# Reshaping a minibinder against the chi subunit of DNA polymerase III

The target was the chi subunit of DNA polymerase III from an unclassified gammaproteobacterium. The site combined part of a helix with neighboring loops and a short piece of strand.

Target sequence, possibly a single domain of the protein: MILYSQINILDNLAIFYILNSTDDINRSICKIIKKYHEIGHRILVSSSNTKALDDINKLLWTFEQLSFIPHSTNKDFDPLTPVLLVETDYKNDSIIKKDYNVFMNLDDKAKTDYHNHEIIVEIVCVEEEQKKLARDKYLYYKKNKLNVVHENL

Starting minibinder, 88 residues: SAEELLLRLIAVSRYALGELGDDPDEDADPDSPEGQALFARAEEILDDPDEASLDEIKEAIEALVDRFVSPESPRGRLLRRQFLAAVR

Predicted starting complex, target first:
Amino acid sequence: MILYSQINILDNLAIFYILNSTDDINRSICKIIKKYHEIGHRILVSSSNTKALDDINKLLWTFEQLSFIPHSTNKDFDPLTPVLLVETDYKNDSIIKKDYNVFMNLDDKAKTDYHNHEIIVEIVCVEEEQKKLARDKYLYYKKNKLNVVHENL
Amino acid sequence: SAEELLLRLIAVSRYALGELGDDPDEDADPDSPEGQALFARAEEILDDPDEASLDEIKEAIEALVDRFVSPESPRGRLLRRQFLAAVR
């Protein structure tokens, strides 16, 4: 007897954005943030590199020529803000993470608590070491049966 | 910090200019003499930021927010908080 448990066709999605060698990584991150923001998603951007977060924060203030993407950090968090920039080990992040359906992972390791987010966004740079880290993340998500796709910017 | 205020001045100025294409309130007309004066002041500060005091930058931000960012909607209230955070 086949009591088929329906496979949840809304499985978590992992999207790998592949950058060209001429792409500025911070501007590419802002373009991706804009893409998801424009369609109504809430984006959590996570990095263990505080300099990278600061650079992205500053760029988001002036990234748009005729509009503005509201954003905050863990230092000035506002729950209405659609874009949140946090350090990877930010306290109380389990509750905050559930409010953000897109998780942009700027760290070297895969997002192991991916269940909290509808979409995991990974960035693939051209450097060979970065490509090796991206392959490790890809394999992790495939092993855990996420829907895994890649897209060129 | 002065850097934070200057970034906010740029952001609110650009946001306000973008409202030109979004059917702005008549009171918030960016083409009015009052609107143009605010944009000219912002440009003056941004052309030579070392000549402006922190208070002058704060006043420019507040004036743009008061004229172009309505407190009447949740989005407007969020934007006001974001633009004014370093002012207070």

Binder helix 1 initially lay along target K58, W61 and T62, while helix 4 reached across target F68 and P70 toward H71 and D78. Each variant was built on the running best and replaced it only if predicted to bind better. All structures and binding outcomes here were computed, not measured.

## L17R/G35A

Binder L17, in helix 1, only grazed target L66, and G35, in helix 2, had no lasting contact with the target. When L17R/G35A was introduced into the starting design, predicted binding weakened.

The variant could not be placed on the target with confidence. The original contacts do not explain this, although either substitution might have disturbed the binder's own fold.

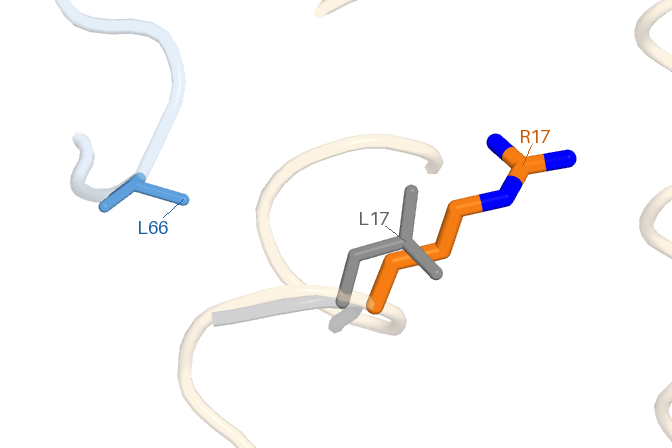
L17R near target L66, with the old side chain gray, the new one orange and target residues blue. Dashes in these pictures mark polar contacts in a single prediction; a bond that most other predictions lack is treated as absent in the text.

## L7F/R14T

In helix 1, L7 rested against target K58 and W61, while R14 hydrogen-bonded to the backbone of target T62 and E64 and touched Q65. Modeling L7F/R14T suggested that it severely impaired binding.

No reliable pose emerged. Threonine is probably too short to reach the backbone as arginine did, and phenylalanine may have crowded the leucine's space.

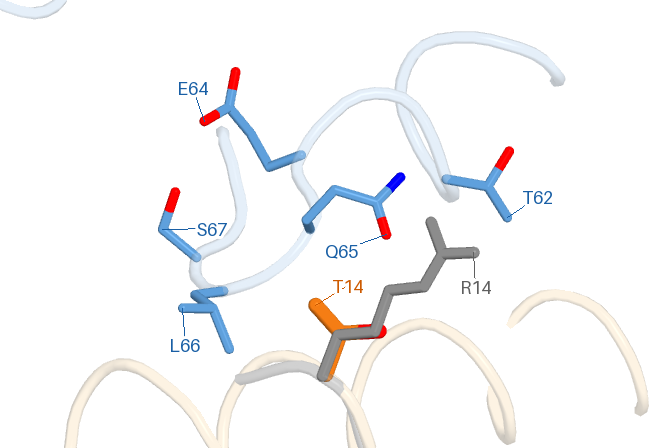
R14T, with the variant laid onto the earlier pose, beside target T62, E64 and Q65.

## L78I/R81H

In binder helix 4, L78 nestled against target P70, L80 and T81, and R81 formed a salt bridge with target D78. As a result of L78I/R81H, computed affinity fell sharply.

The complex became uncertain. Histidine is shorter than arginine and mostly uncharged, making it a poor salt-bridge partner. Isoleucine branches closer to the backbone than leucine and may also have fitted badly.

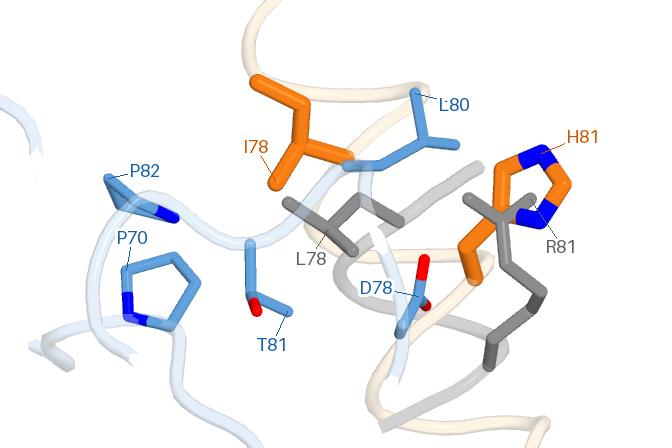
L78I/R81H beside target P70, D78, L80 and T81.

## Q82T/A85R

Binder Q82, in helix 4, touched target F68 and P70 and hydrogen-bonded to the H71 backbone. A85, in the following loop, made no steady contact. The Q82T/A85R variant was predicted to associate more readily than the starting design and became the running best.

Binder T82 lay against target W61, F68 and P70. R85 took over the bond to the H71 backbone, touched target S72 and formed a salt bridge with D76. In binder helix 1, E4 bonded to target W61, L7 met T62 and L20 met F68, while R14 lost its bond to E64. Reaching an unused acidic residue plausibly helped, but neither substitution was tested alone.

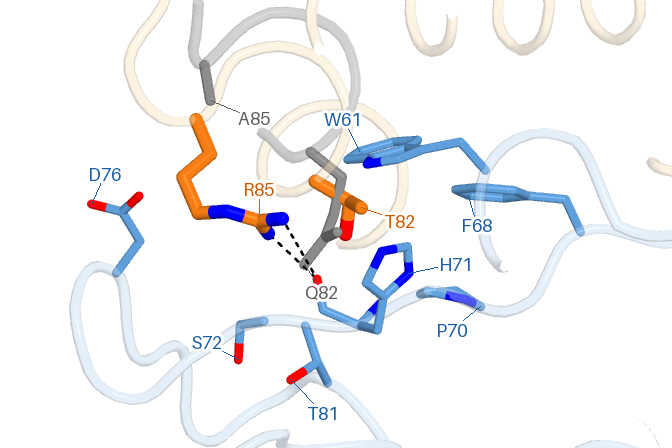
Q82T/A85R among target W61, F68, P70, H71, S72 and D76.

## L20G

Binder L20, in helix 1, now contacted target Q65, S67 and F68. The binder bearing L20G outperformed the running best in the prediction, and the substitution was carried forward.

Glycine made no steady contact, and L7 slipped off target T62. However, binder Y15 settled against target S67, and binder E19 formed a backbone-to-backbone hydrogen bond with target L66 and also bonded to S67. Removing the leucine probably gave this part of the binder the room or flexibility to meet the loop. A side chain that touches the target can still obstruct a better arrangement.

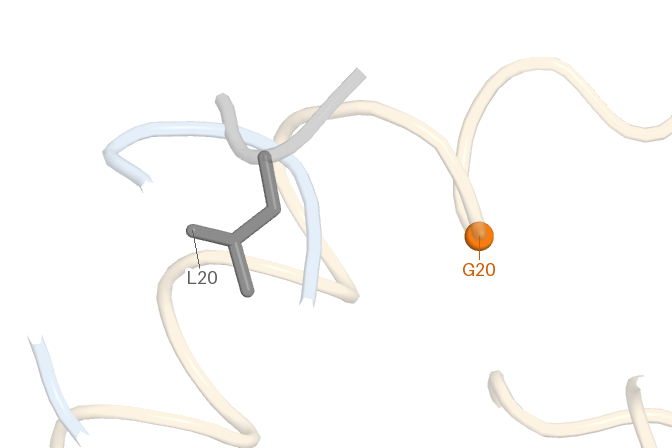
L20G, with the old binder laid onto the new pose and no target residue close enough to be drawn.

## R8M/R75K

Binder R8, in helix 1, leaned on target W61. R75, in helix 4, hydrogen-bonded to target S67 and the F68 backbone. There was reason to expect that R8M/R75K made binding much weaker.

No dependable pose was found. Lysine keeps the positive charge but lacks arginine's broad guanidinium group, which readily bridges neighboring acceptors. Methionine may also have been a poorer partner for the tryptophan ring.

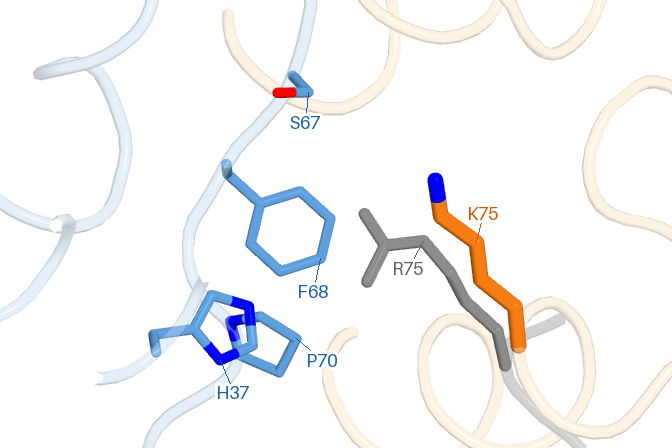
R75K near target H37, S67, F68 and P70.

## A11G/Y15E

In helix 1, A11 sat against target W61 and F68, and Y15 against target S67. When A11G/Y15E was introduced into the running best, predicted binding weakened greatly.

The binder's position was left unresolved. Glycine removes the methyl group facing the aromatic rings and tends to loosen a helix, while glutamate replaces a broad ring with a charge. Either could have caused the loss.

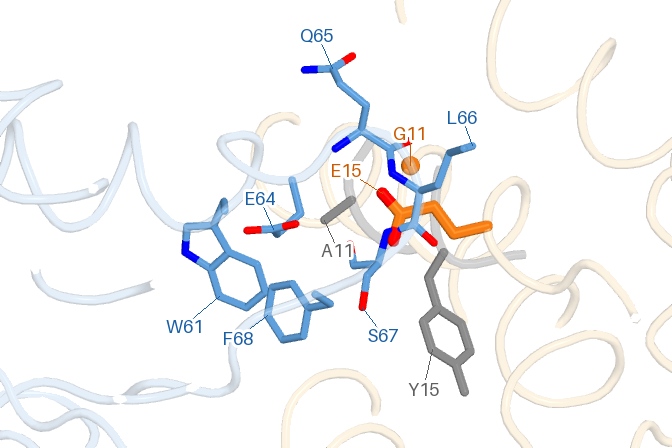
A11G/Y15E, with the variant laid onto the earlier pose, near target W61, S67 and F68.

## R14P/R81V

Binder R14 bonded to the target T62 backbone and touched Q65. Binder R81 paired with target D78 and rested against L80. Modeled together, R14P/R81V appeared to impair binding severely.

There was no trustworthy complex to inspect. Neither new side chain can donate a hydrogen bond, so polar anchors were probably lost on both helices. Proline may have distorted helix 1 as well.

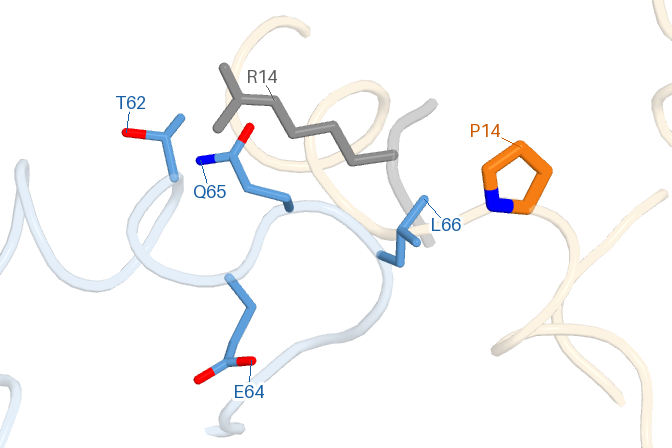
R14P, with the variant laid onto the earlier pose, near target T62, E64 and Q65.

## L79E

Binder L79, in helix 4, covered target F68 and P70. As a result of L79E, computed affinity dropped steeply.

The variant had no well-defined pose, but this single substitution traced the loss to position 79. Pressing a carboxylate against nonpolar rings would strip away its water without supplying a charged partner, a likely reason that leucine suited this patch better.

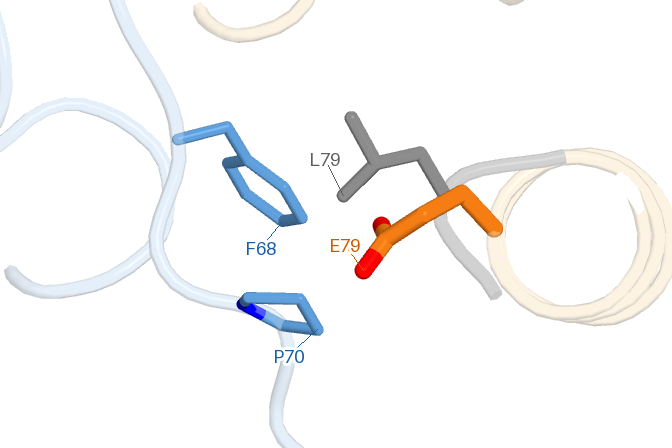
L79E, with the variant laid onto the earlier pose, facing target F68 and P70.

## Y15N/L17V

Binder Y15 lay against target S67, and L17 brushed target L66. The Y15N/L17V variant was predicted to associate far less readily than the running best.

Its placement was unreliable. Asparagine offers much less surface than tyrosine, and both new residues favor helices only weakly. Positions 15 and 17 had each been changed in an earlier unfavorable pair, but never alone, so the cause remained ambiguous.

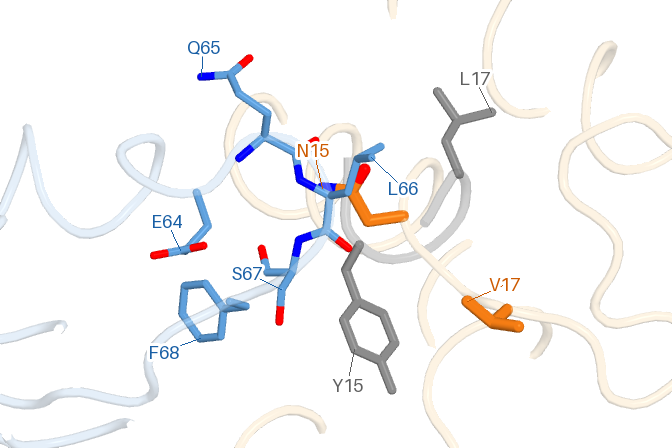
Y15N/L17V, with the variant laid onto the earlier pose, beside target L66, S67 and F68.

## E4D/T82Q

By this point binder E4, in helix 1, had no steady target contact, and binder T82 touched target W61 and F68. The binder bearing E4D/T82Q outperformed the running best in the prediction and took its place.

D4 also stayed clear of the target. The restored Q82 kept the aromatic contacts and hydrogen-bonded to both the backbone and side chain of target H71. Binder R85 gave up its bond to that backbone, L7 left target W61, and R81 left target L80. Glutamine's longer reach offers a plausible explanation, although a contribution from E4D cannot be excluded.

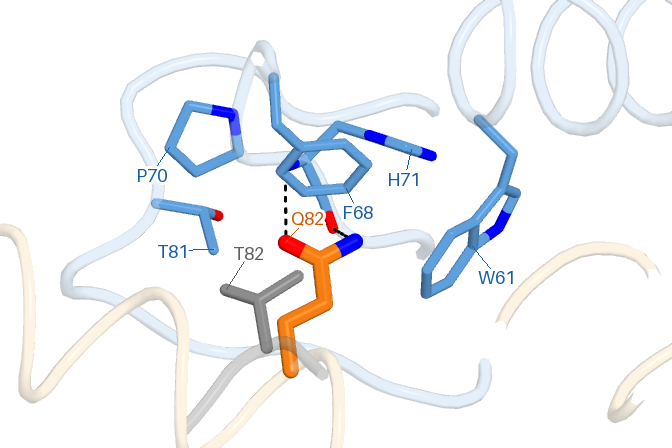
T82Q among target W61, F68, P70 and H71.

## Q82A

Binder Q82 now linked target W61 and F68 with H71. There was reason to expect that Q82A made binding far weaker.

Alanine retained only the contact with F68. Binder R85 regained the H71 backbone and R81 returned to target L80, apparently without compensating. The position seemed to need enough size to reach the aromatic patch, ideally with a polar tip for H71.

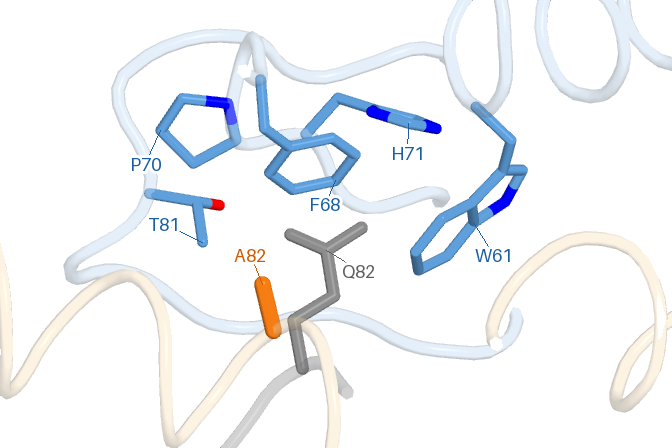
Q82A near target W61, F68, P70 and H71.

## L78G/R81Y

Binder L78 still lay against target P70, L80 and T81, and binder R81 still paired with target D78. When L78G/R81Y was introduced into the running best, predicted binding deteriorated markedly.

No convincing pose remained. Glycine would leave the nonpolar patch uncovered, and tyrosine cannot supply a positive charge. As with L78I/R81H, the effects could not be separated.

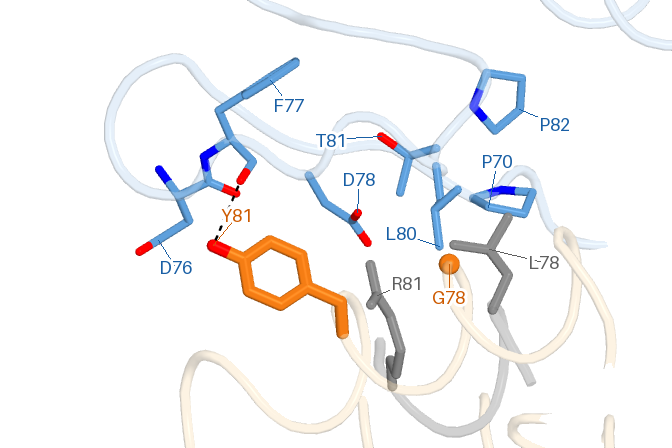
L78G/R81Y beside target P70, D78, L80 and T81.

## E19R

Binder E19, in helix 1, bonded backbone to backbone with target L66 and also to S67. E19R, when modeled, appeared to impair binding.

R19 made no steady contact, and binder R75 lost its bonds to target S67 and F68. Binder Y15 gained contact with F68, while Q82 traded target W61 for P70. Glutamate may therefore have helped organize a shared network around the loop.

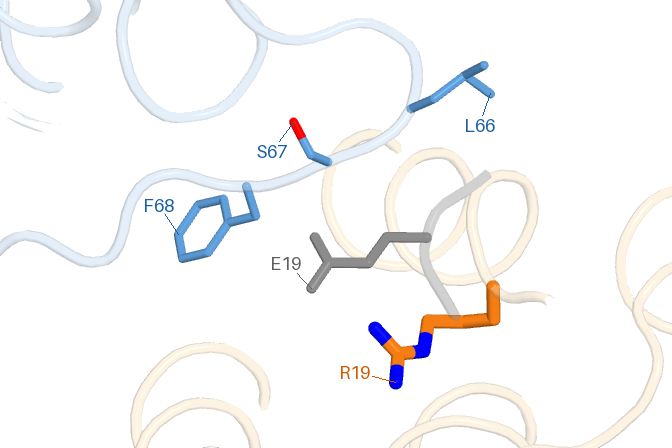
E19R near target L66, S67 and F68.

## E19D

Shortening binder E19 by a methylene kept its charge beside the same partners, target L66 and S67. As a result of E19D, computed affinity decreased sharply.

D19 preserved the hydrogen bonds and also lay against S67. However, binder R75 lost target S67, and Q82 lost target W61 and its bond to the H71 side chain while gaining P70. The shorter reach may have shifted the binder. Charge alone was evidently insufficient, though the contacts do not explain why aspartate fared worse than arginine.

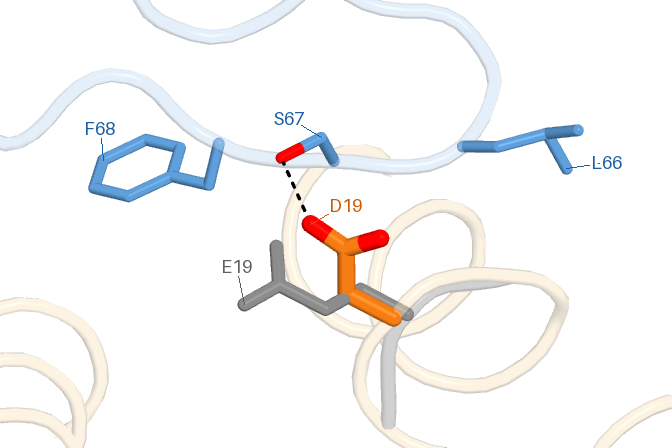
E19D near target L66, S67 and F68.

## R14F/Q82S

Binder R14 engaged target T62 and Q65, while Q82 engaged target W61, F68 and H71. The R14F/Q82S variant was predicted to associate much less readily than the running best.

F14 kept only Q65. S82 touched target P70 and bonded to the H71 backbone but missed W61 and F68. Binder Y15 and E19 came off the loop. Regained contacts from binder L7, R81 and R85 to target W61, L80 and H71, respectively, apparently could not offset these losses, to which either substitution may have contributed.

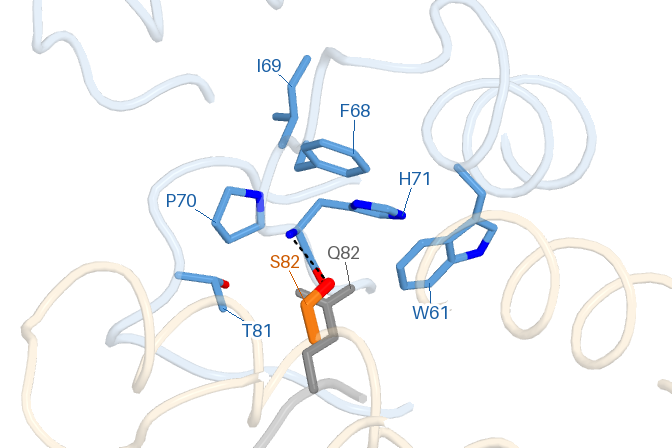
Q82S near target W61, F68, P70 and H71.

## E19I

Here a branched, nonpolar side chain replaced binder E19, the partner of target L66 and S67. The binder bearing E19I greatly underperformed the running best in the prediction.

I19 had no lasting contact, binder Y15 moved from target S67 to F68, and R75 released both. Every replacement at position 19 cost R75 its bond to S67, suggesting that glutamate's length and chemistry together supported this network.

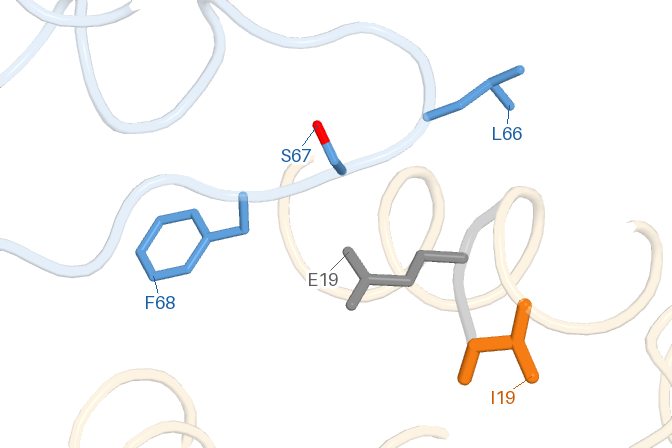
E19I near target L66, S67 and F68.

## What the target asks of a binder

The best design carried E4D, L20G and A85R, with position 82 back at glutamine. It was predicted to bind far better than the starting design, with a confidently modeled interface.

Final sequence: SAEDLLLRLIAVSRYALGEGGDDPDEDADPDSPEGQALFARAEEILDDPDEASLDEIKEAIEALVDRFVSPESPRGRLLRRQFLRAVR

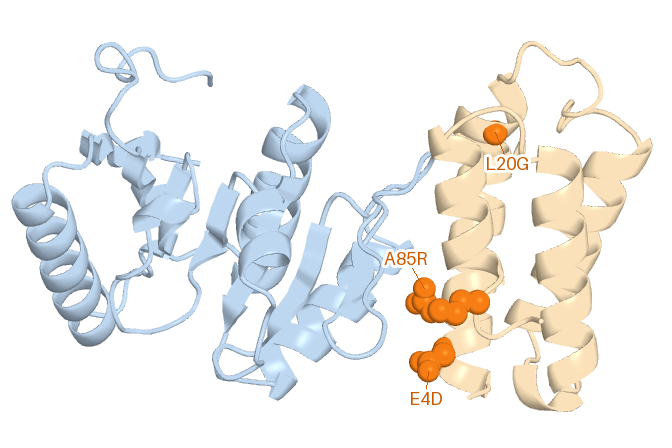
The final complex, with the target pale blue, the binder pale orange and side chains that differ from the start as orange spheres.

The predictions favored nonpolar cover for target W61, F68 and P70, supplied by binder A11, L78, L79 and F83, with R8 alongside W61. Single substitutions supported leucine at position 79 and glutamine at 82, where it also reached target H71.

At the target loop around L66 and S67, they favored glutamate at binder position 19 and glycine at 20, accompanied by Y15 and R75. Around the rim, binder E3 paired with target K58, R14 with the T62 backbone, R81 with D78 and R85 with D76, although none of these was tested alone.

The predictions argued against placing a charge on the aromatic patch, shrinking position 82 or restoring leucine at 20. Even conservative substitutions called for caution, since a side chain could keep its own contacts while its neighbors lost theirs.